An arginine on a loop of Piccolo, the presynaptic cytomatrix protein of Callorhinchus milii, meets residues from every helix of a 63-residue minibinder. A phenylalanine shares that loop, and the neighbouring strands present both basic and hydrophobic side chains. All structures and effects on binding described here come from computation, not from laboratory measurement.

Target: MGEIKIAVKREMKTDGEQLVVEILQCRNITYKFKSPDHLPDLYVKLYVINVSSQKRVFKKKTRVCRHDREPSFNETFRFSLNPSGHSLQILLISNGGKFMRKTLIGEAYVWLDKVDLRKRAVNWHKLLVSSLDSQRALGTTTPLN

Starting binder: NPANNGFSDEQEREDAEEQFEEMKKYYEEKGPSREYFEEIREMYKAEGAKYYVEAAEKVLALI

Predicted starting complex, target first:
Amino acid sequence: MGEIKIAVKREMKTDGEQLVVEILQCRNITYKFKSPDHLPDLYVKLYVINVSSQKRVFKKKTRVCRHDREPSFNETFRFSLNPSGHSLQILLISNGGKFMRKTLIGEAYVWLDKVDLRKRAVNWHKLLVSSLDSQRALGTTTPLN
Amino acid sequence: NPANNGFSDEQEREDAEEQFEEMKKYYEEKGPSREYFEEIREMYKAEGAKYYVEAAEKVLALI
Repeated sequence: MGEIKIAVKREMKTDGEQLVVEILQCRNITYKFKSPDHLPDLYVKLYVINVSSQKRVFKKKTRVCRHDREPSFNETFRFSLNPSGHSLQILLISNGGKFMRKTLIGEAYVWLDKVDLRKRAVNWHKLLVSSLDSQRALGTTTPLN
Repeated sequence: NPANNGFSDEQEREDAEEQFEEMKKYYEEKGPSREYFEEIREMYKAEGAKYYVEAAEKVLALI
């Protein structure tokens, strides 16, 4: 599947709390592209989700990293909110070209209540191809079937 | 979902709405090209991408 490196922290500003999310880099992307030599154009879509309501309260996208199977984005996103009771949904996406449909490579969830946000927390997160499996990895859902 | 290239239905719908805005911006910058967007609509139909078909039809309605 592969992994994505994410850093999170809470910053206290004079006008309130900020959640700081860094989308750093990917490694070991094992998605089966068109050929072994195919170099995809990849980007990340980031949602901040209120866990109680399940509403996506913020949305951001990284730049597209062209022709790179292990992109380094190194992008920082800042959100004015209290991180408590929120999660991140992180989607790694392959861009197929002008007006072509996109492909989901994998996704990860980060449960912010389980992270010590007092300082910069840097972790590799597994990218999964099923939203149920991603939620199970975070402990937010029970298995079905 | 294989029909959604791995995306959930909700995510596919949101991505299609973004695609509509991109096609509309392209149309506004480059001028009308009904045949071009008709070809795109047919590509989405062949892929079974119902929300993308709707997005392309909305652009075509502006032309």

Each mutant is compared with the template, the best design so far, and its mutations are carried forward only where stated.

## Glu18→Tyr

Binder Glu18, on helix 1, forms salt bridges with target Lys45, Lys59 and Lys61. Glu18→Tyr leaves the predicted hold on the target looser than the template's. The mutant cannot be placed reliably, perhaps because a neutral ring offers the lysines no countercharge.

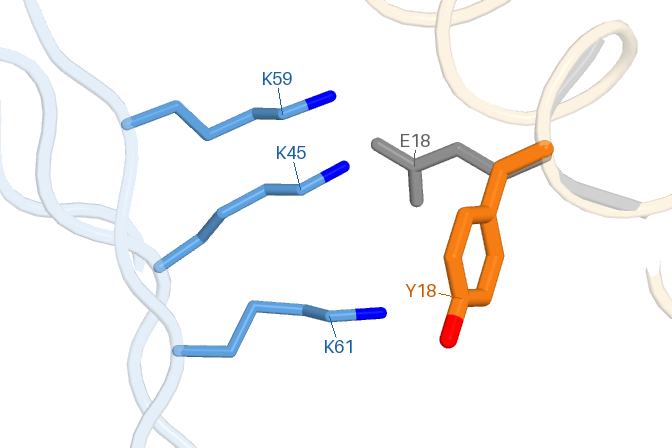
Glu18→Tyr laid onto the template's pose, with the old side chain gray, the new one orange, and target Lys45, Lys59 and Lys61 blue. Dashes in these pictures mark polar contacts in a single prediction; the text goes by what most predictions agree on, which may be fewer bonds.

## Glu14→His and Tyr44→Val

Binder Glu14 pairs with target Arg56 and Lys59 and hydrogen-bonds to Tyr47, while binder Tyr44 bonds to the target's Phe99 backbone and rests against Arg101. With Glu14→His and Tyr44→Val, the modelled association seems to deteriorate sharply. No dependable arrangement emerges, and either mutation could be responsible.

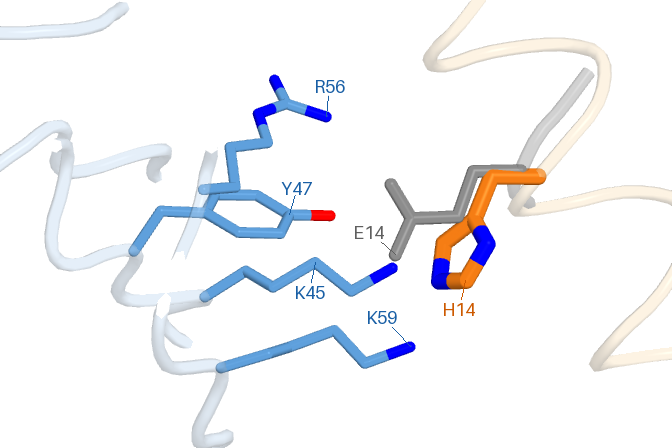
Glu14→His laid onto the template's pose, beside target Tyr47, Arg56 and Lys59.

## Ala61→Ser

Binder Ala61, on helix 3, has no lasting contact with the target. Ala61→Ser is expected to leave binding about as is. Serine also stays out of the interface, which probably explains the indifference.

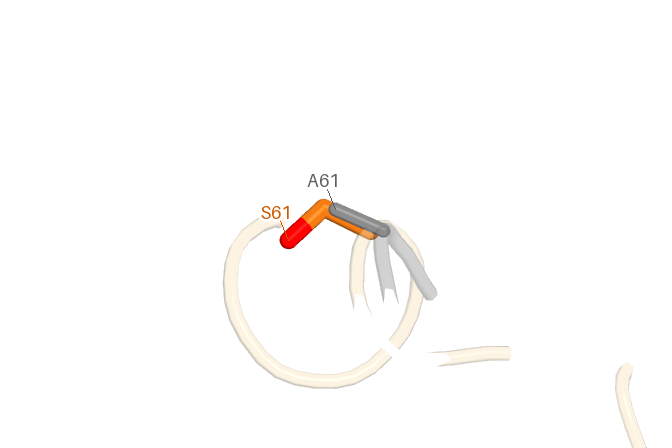
Ala61→Ser, with no target residue near enough to draw.

## Gln11→Pro and Ile40→Thr

Binder Gln11 hydrogen-bonds to target Tyr47 and Arg56 and lies against Leu91; binder Ile40 touches target Phe99. The binder is altered by Gln11→Pro and Ile40→Thr, and its predicted grip is greatly loosened. Its placement becomes uncertain. Proline may distort helix 1 and threonine may suit the phenyl ring poorly, but the effects cannot be separated.

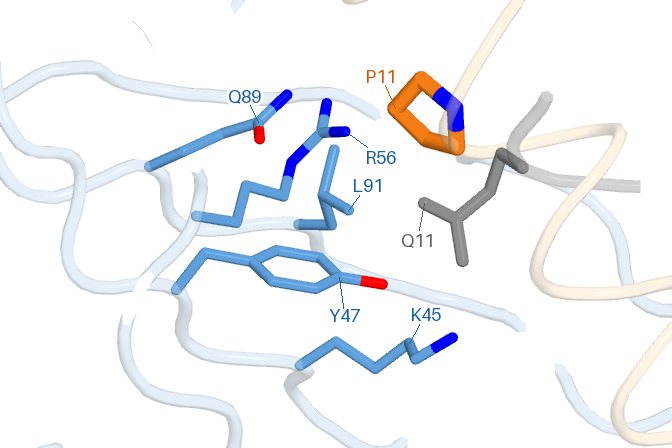
Gln11→Pro near target Tyr47, Arg56 and Leu91.

## Met43→Arg

Binder Met43, on helix 2, rests against target Met100. Versus the template, Met43→Arg is predicted to bind better, and it is carried forward. Arginine keeps that contact and adds a hydrogen bond to the target's Phe99 backbone. Its long stem seems to replace methionine while its tip supplies a donor.

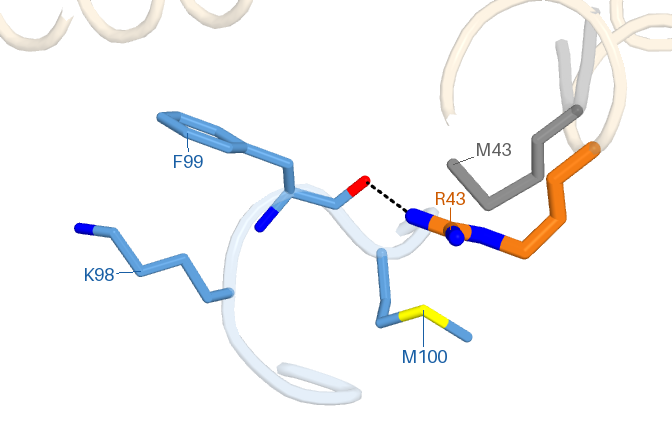
Met43→Arg beside target Lys98, Phe99 and Met100.

## Glu47→Ala

Binder Glu47, on helix 2, lies against target Arg101 and forms a salt bridge with it. Incorporating Glu47→Ala is predicted to reduce affinity severely. No trustworthy binding mode remains, plausibly because alanine has neither the charge nor the reach to engage the arginine.

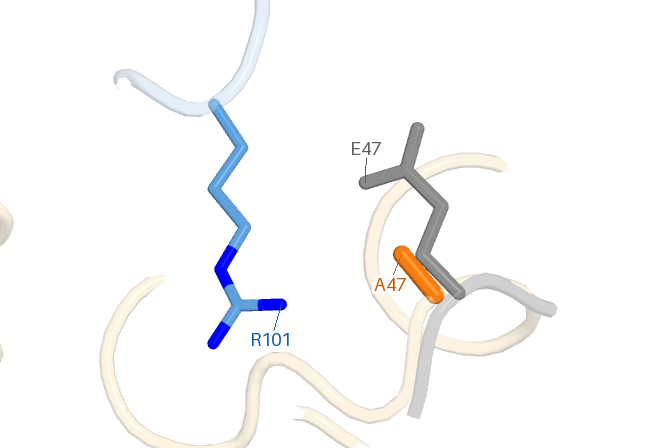
Glu47→Ala beside target Arg101.

## Asn4→Tyr and Arg43→Tyr

Binder Asn4 grazes target Arg101, and binder Arg43 engages target Phe99 and Met100. Asn4→Tyr with Arg43→Tyr leaves the computed hold looser. Tyr4 finds no stable partner. Tyr43 lies against Met100 and Arg101, trading the backbone bond at Phe99 for one at Arg101. That trade may be unfavorable, although this mutant does not isolate it.

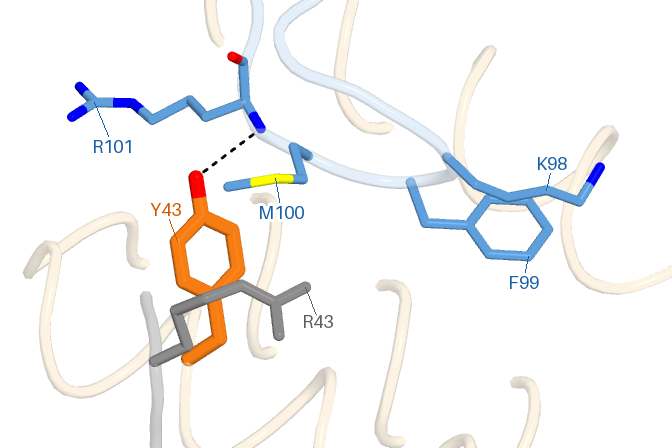
Arg43→Tyr beside target Phe99, Met100 and Arg101.

## Glu12→Trp

Binder Glu12 reaches from helix 1 to form a salt bridge with target Arg101. With Glu12→Trp, the modelled association seems to deteriorate. Tryptophan makes no persistent contact, and binder Gln11 loses its bonds to target Tyr47 and Arg56. A new salt bridge from binder Asp15 to target Lys102 apparently fails to compensate.

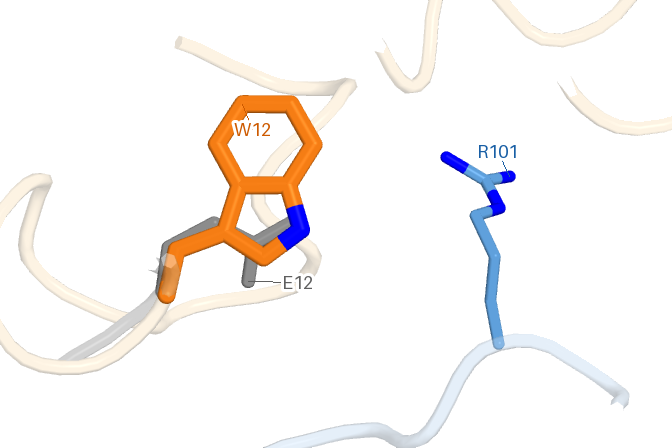
Glu12→Trp near target Arg101.

## Glu18→Arg

Binder Glu18 faces the target's cluster of Lys45, Lys59 and Lys61. Glu18→Arg is expected to weaken binding greatly. The binder finds no convincing position. Repulsion between like charges would explain why arginine fares worse here than neutral tyrosine.

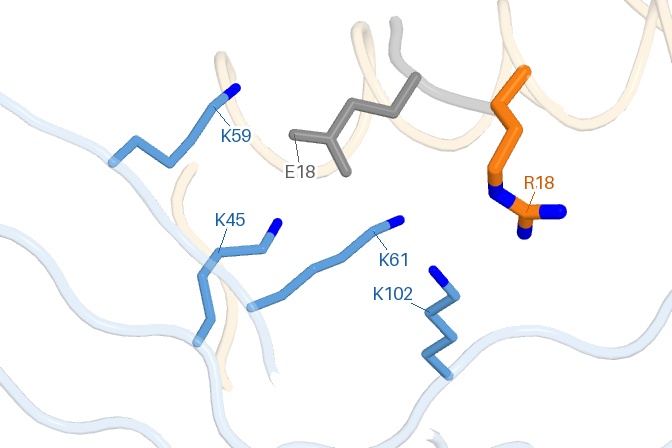
Glu18→Arg near target Lys45, Lys59, Lys61 and Lys102.

## Ala3→Ser and Gly31→Lys

In the binder's loops, Ala3 makes a backbone hydrogen bond to target Arg101, while Gly31 has no regular partner. The binder is altered by Ala3→Ser and Gly31→Lys. Its predicted grip is thereby tightened, and both mutations enter the template.

Ser3 keeps the backbone bond, and Lys31 stays out of the interface. Elsewhere, binder Asn5 gains contact with Arg101 and a hydrogen bond to target Thr103, and binder Glu47 gains a backbone bond to Arg101. The N-terminal loop may be better seated, but neither mutation can be credited alone.

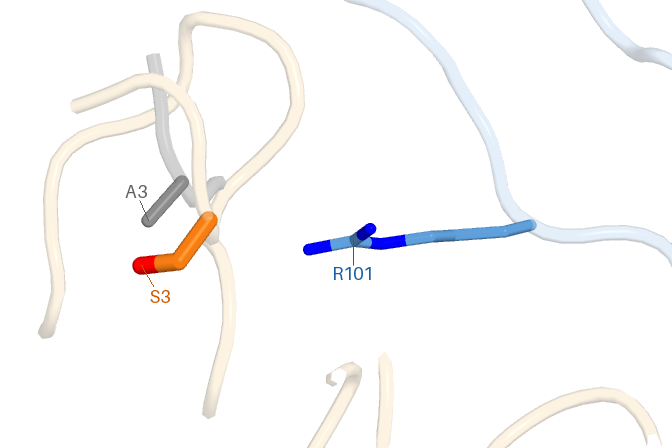
Ala3→Ser beside target Arg101.

## Asn4→Tyr

Binder Asn4, in the N-terminal loop, only brushes target Arg101. Versus the template, Asn4→Tyr is predicted to bind about equally well. Tyrosine skims target Ser130, Ser131 and Leu132, while binder Asn5 lets go of target Thr103. This neutral result suggests that Arg43→Tyr is the costly half of the earlier pair, though the template has since changed.

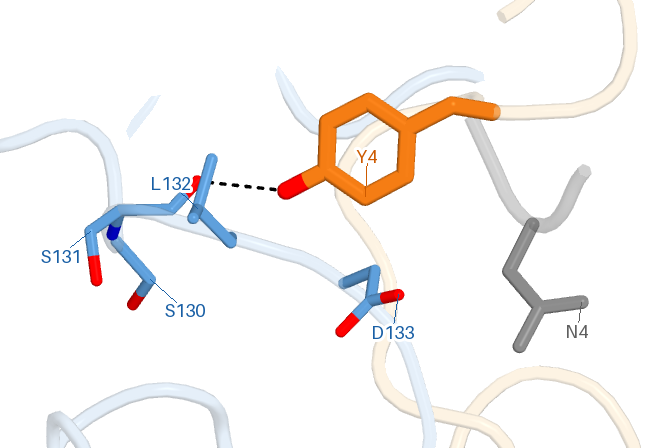
Asn4→Tyr near target Ser130, Ser131 and Leu132, with the template laid onto the new pose.

## Asn4→His and Glu47→Asp

Binder Asn4 lightly touches target Arg101; binder Glu47 now meets that arginine through packing and a backbone hydrogen bond. Incorporating Asn4→His and Glu47→Asp is predicted to reduce affinity. His4 has no steady partner, Asp47 keeps the bond but not the packing, and binder Asn5 and Gln11 also lose contacts. The shorter acid is a plausible cause, but it is not tested alone.

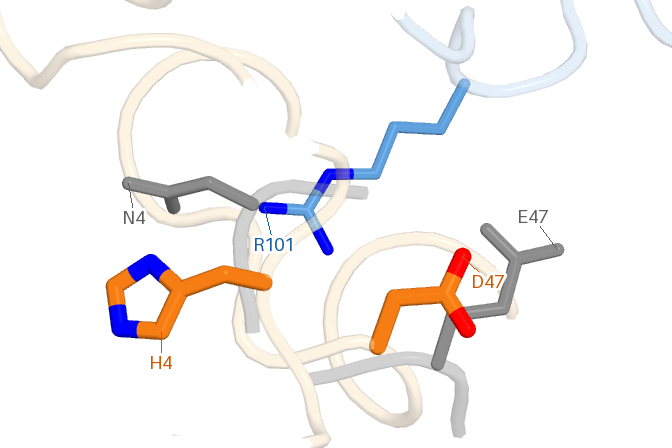
Glu47→Asp and Asn4→His around target Arg101.

## Phe7→Glu

Binder Phe7 nestles among target Ile93, Lys102, Thr103 and Leu104. Phe7→Glu leaves the predicted hold looser. The binder shifts, the glutamate merely grazes target Gln54, Arg56 and Tyr109, and binder Ser3 and Asn5 lose contacts with the target loop. The ring probably anchors the N-terminal loop on a nonpolar patch ill suited to a carboxylate.

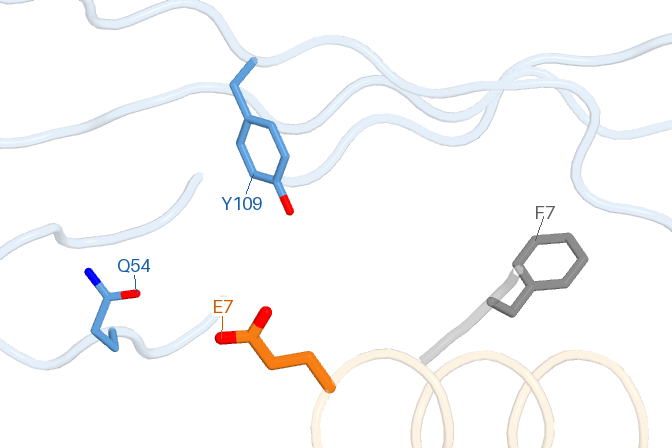
Phe7→Glu near target Gln54 and Tyr109, with the template laid onto the new pose.

## Glu18→Ala

Binder Glu18 still bridges target Lys45, Lys59 and Lys61. With Glu18→Ala, the computed association seems to deteriorate. Alanine engages none of them, and binder Glu47 loses its backbone bond to target Arg101. Since both small and large neutral residues fall short, negative charge is probably what matters here.

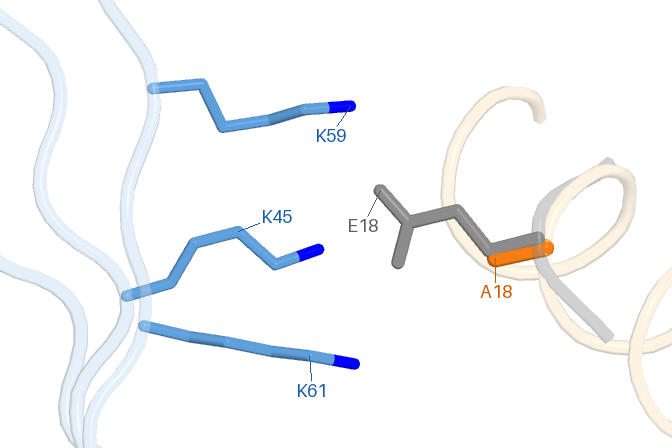
Glu18→Ala facing target Lys45, Lys59 and Lys61.

## Ala49→Gln

Binder Ala49, in the loop after helix 2, sits against target Arg101. Ala49→Gln is expected to weaken binding. Glutamine keeps that contact, but binder Glu12 loses its salt bridge to the arginine, and binder Gln11 and Gln19 also give up contacts. The extra bulk may crowd the arginine's surroundings.

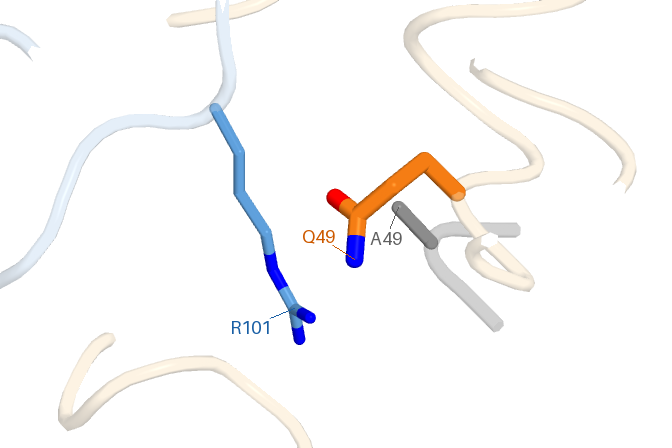
Ala49→Gln beside target Arg101.

## Gln19→His

Binder Gln19, on helix 1, leans on target Phe99 and hydrogen-bonds to the backbone of Met100. The binder is altered by Gln19→His, and its modelled grip is loosened. Histidine still touches Phe99 but loses the bond, while binder Asn5 and Glu47 shed contacts too. The rigid ring seems unable to reproduce the geometry of the amide.

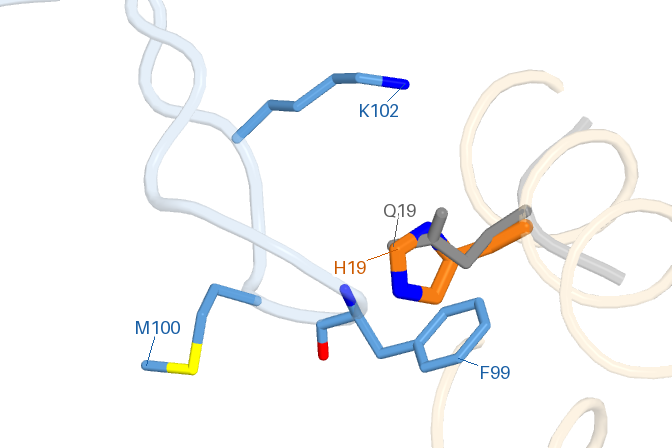
Gln19→His beside target Phe99, Met100 and Lys102.

## Asp15→Asn

Binder Asp15, on helix 1, forms a salt bridge with target Lys45. Versus the template, Asp15→Asn is predicted to bind better, and it is retained. Asparagine only brushes the lysine, so the contacts do not explain the gain. One possibility is reduced repulsion on a helix already carrying Glu12, Glu14 and Glu18.

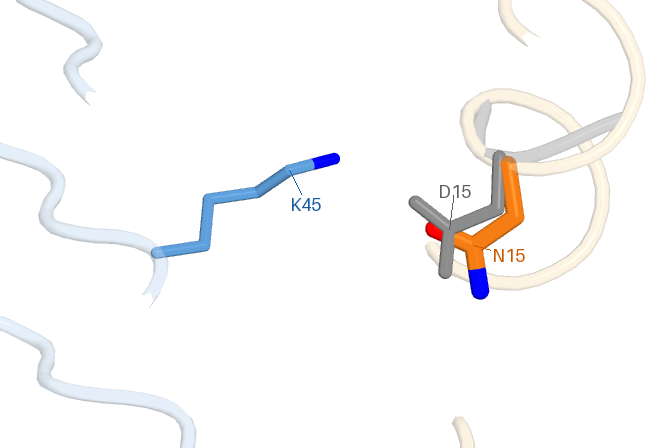
Asp15→Asn beside target Lys45.

## Asn4→Tyr alongside Asn15

In the updated template, binder Asn4 remains at the fringe of target Arg101. Incorporating Asn4→Tyr is predicted not to alter affinity appreciably. Tyrosine touches the arginine just as lightly, and although binder Glu47 regains its salt bridge there, position 4 again appears peripheral.

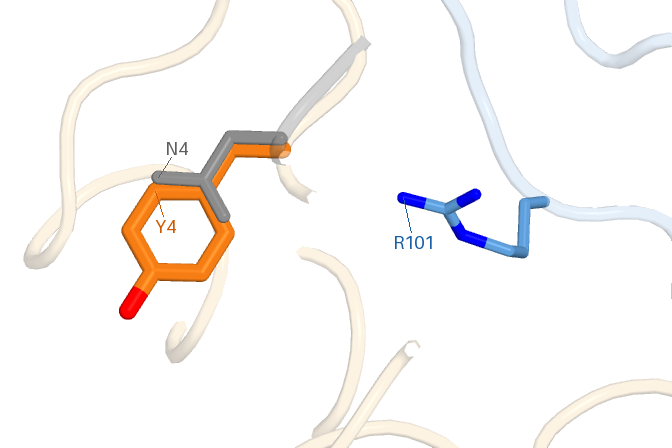
Asn4→Tyr near target Arg101.

## What the target asks of a binder

The best design carries Ala3→Ser, Asp15→Asn, Gly31→Lys and Met43→Arg. It is predicted to bind far better than the starting binder, with a confidently modelled interface.

Final binder: NPSNNGFSDEQERENAEEQFEEMKKYYEEKKPSREYFEEIRERYKAEGAKYYVEAAEKVLALI

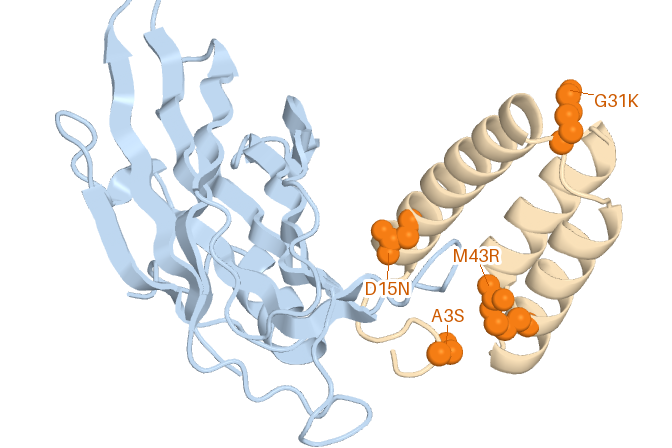
The final complex, with the target pale blue, the binder pale orange and the mutated side chains as orange spheres.

Along the target's strands, the predictions favor an acid at binder position 18, facing the lysines, and a hydrophobic ring at position 7, against target Ile93 and Leu104. Binder Gln11 and Glu14 add polar bonds around target Tyr47 and Arg56, though neither is mutated alone. Not every salt bridge earns its place: position 15 fares better with a neutral amide.

At the target's loop, they favor long side chains that hydrogen-bond to its backbone, as binder Gln19 and Arg43 do. Target Arg101 appears best served by glutamate at binder position 12, a small residue at 49 and glutamate at 47, although the last is not among the final design's steady contacts. The changes to avoid are positive charge facing the lysines, an acid on the hydrophobic patch, added bulk at position 49 and removal of the acids around Arg101.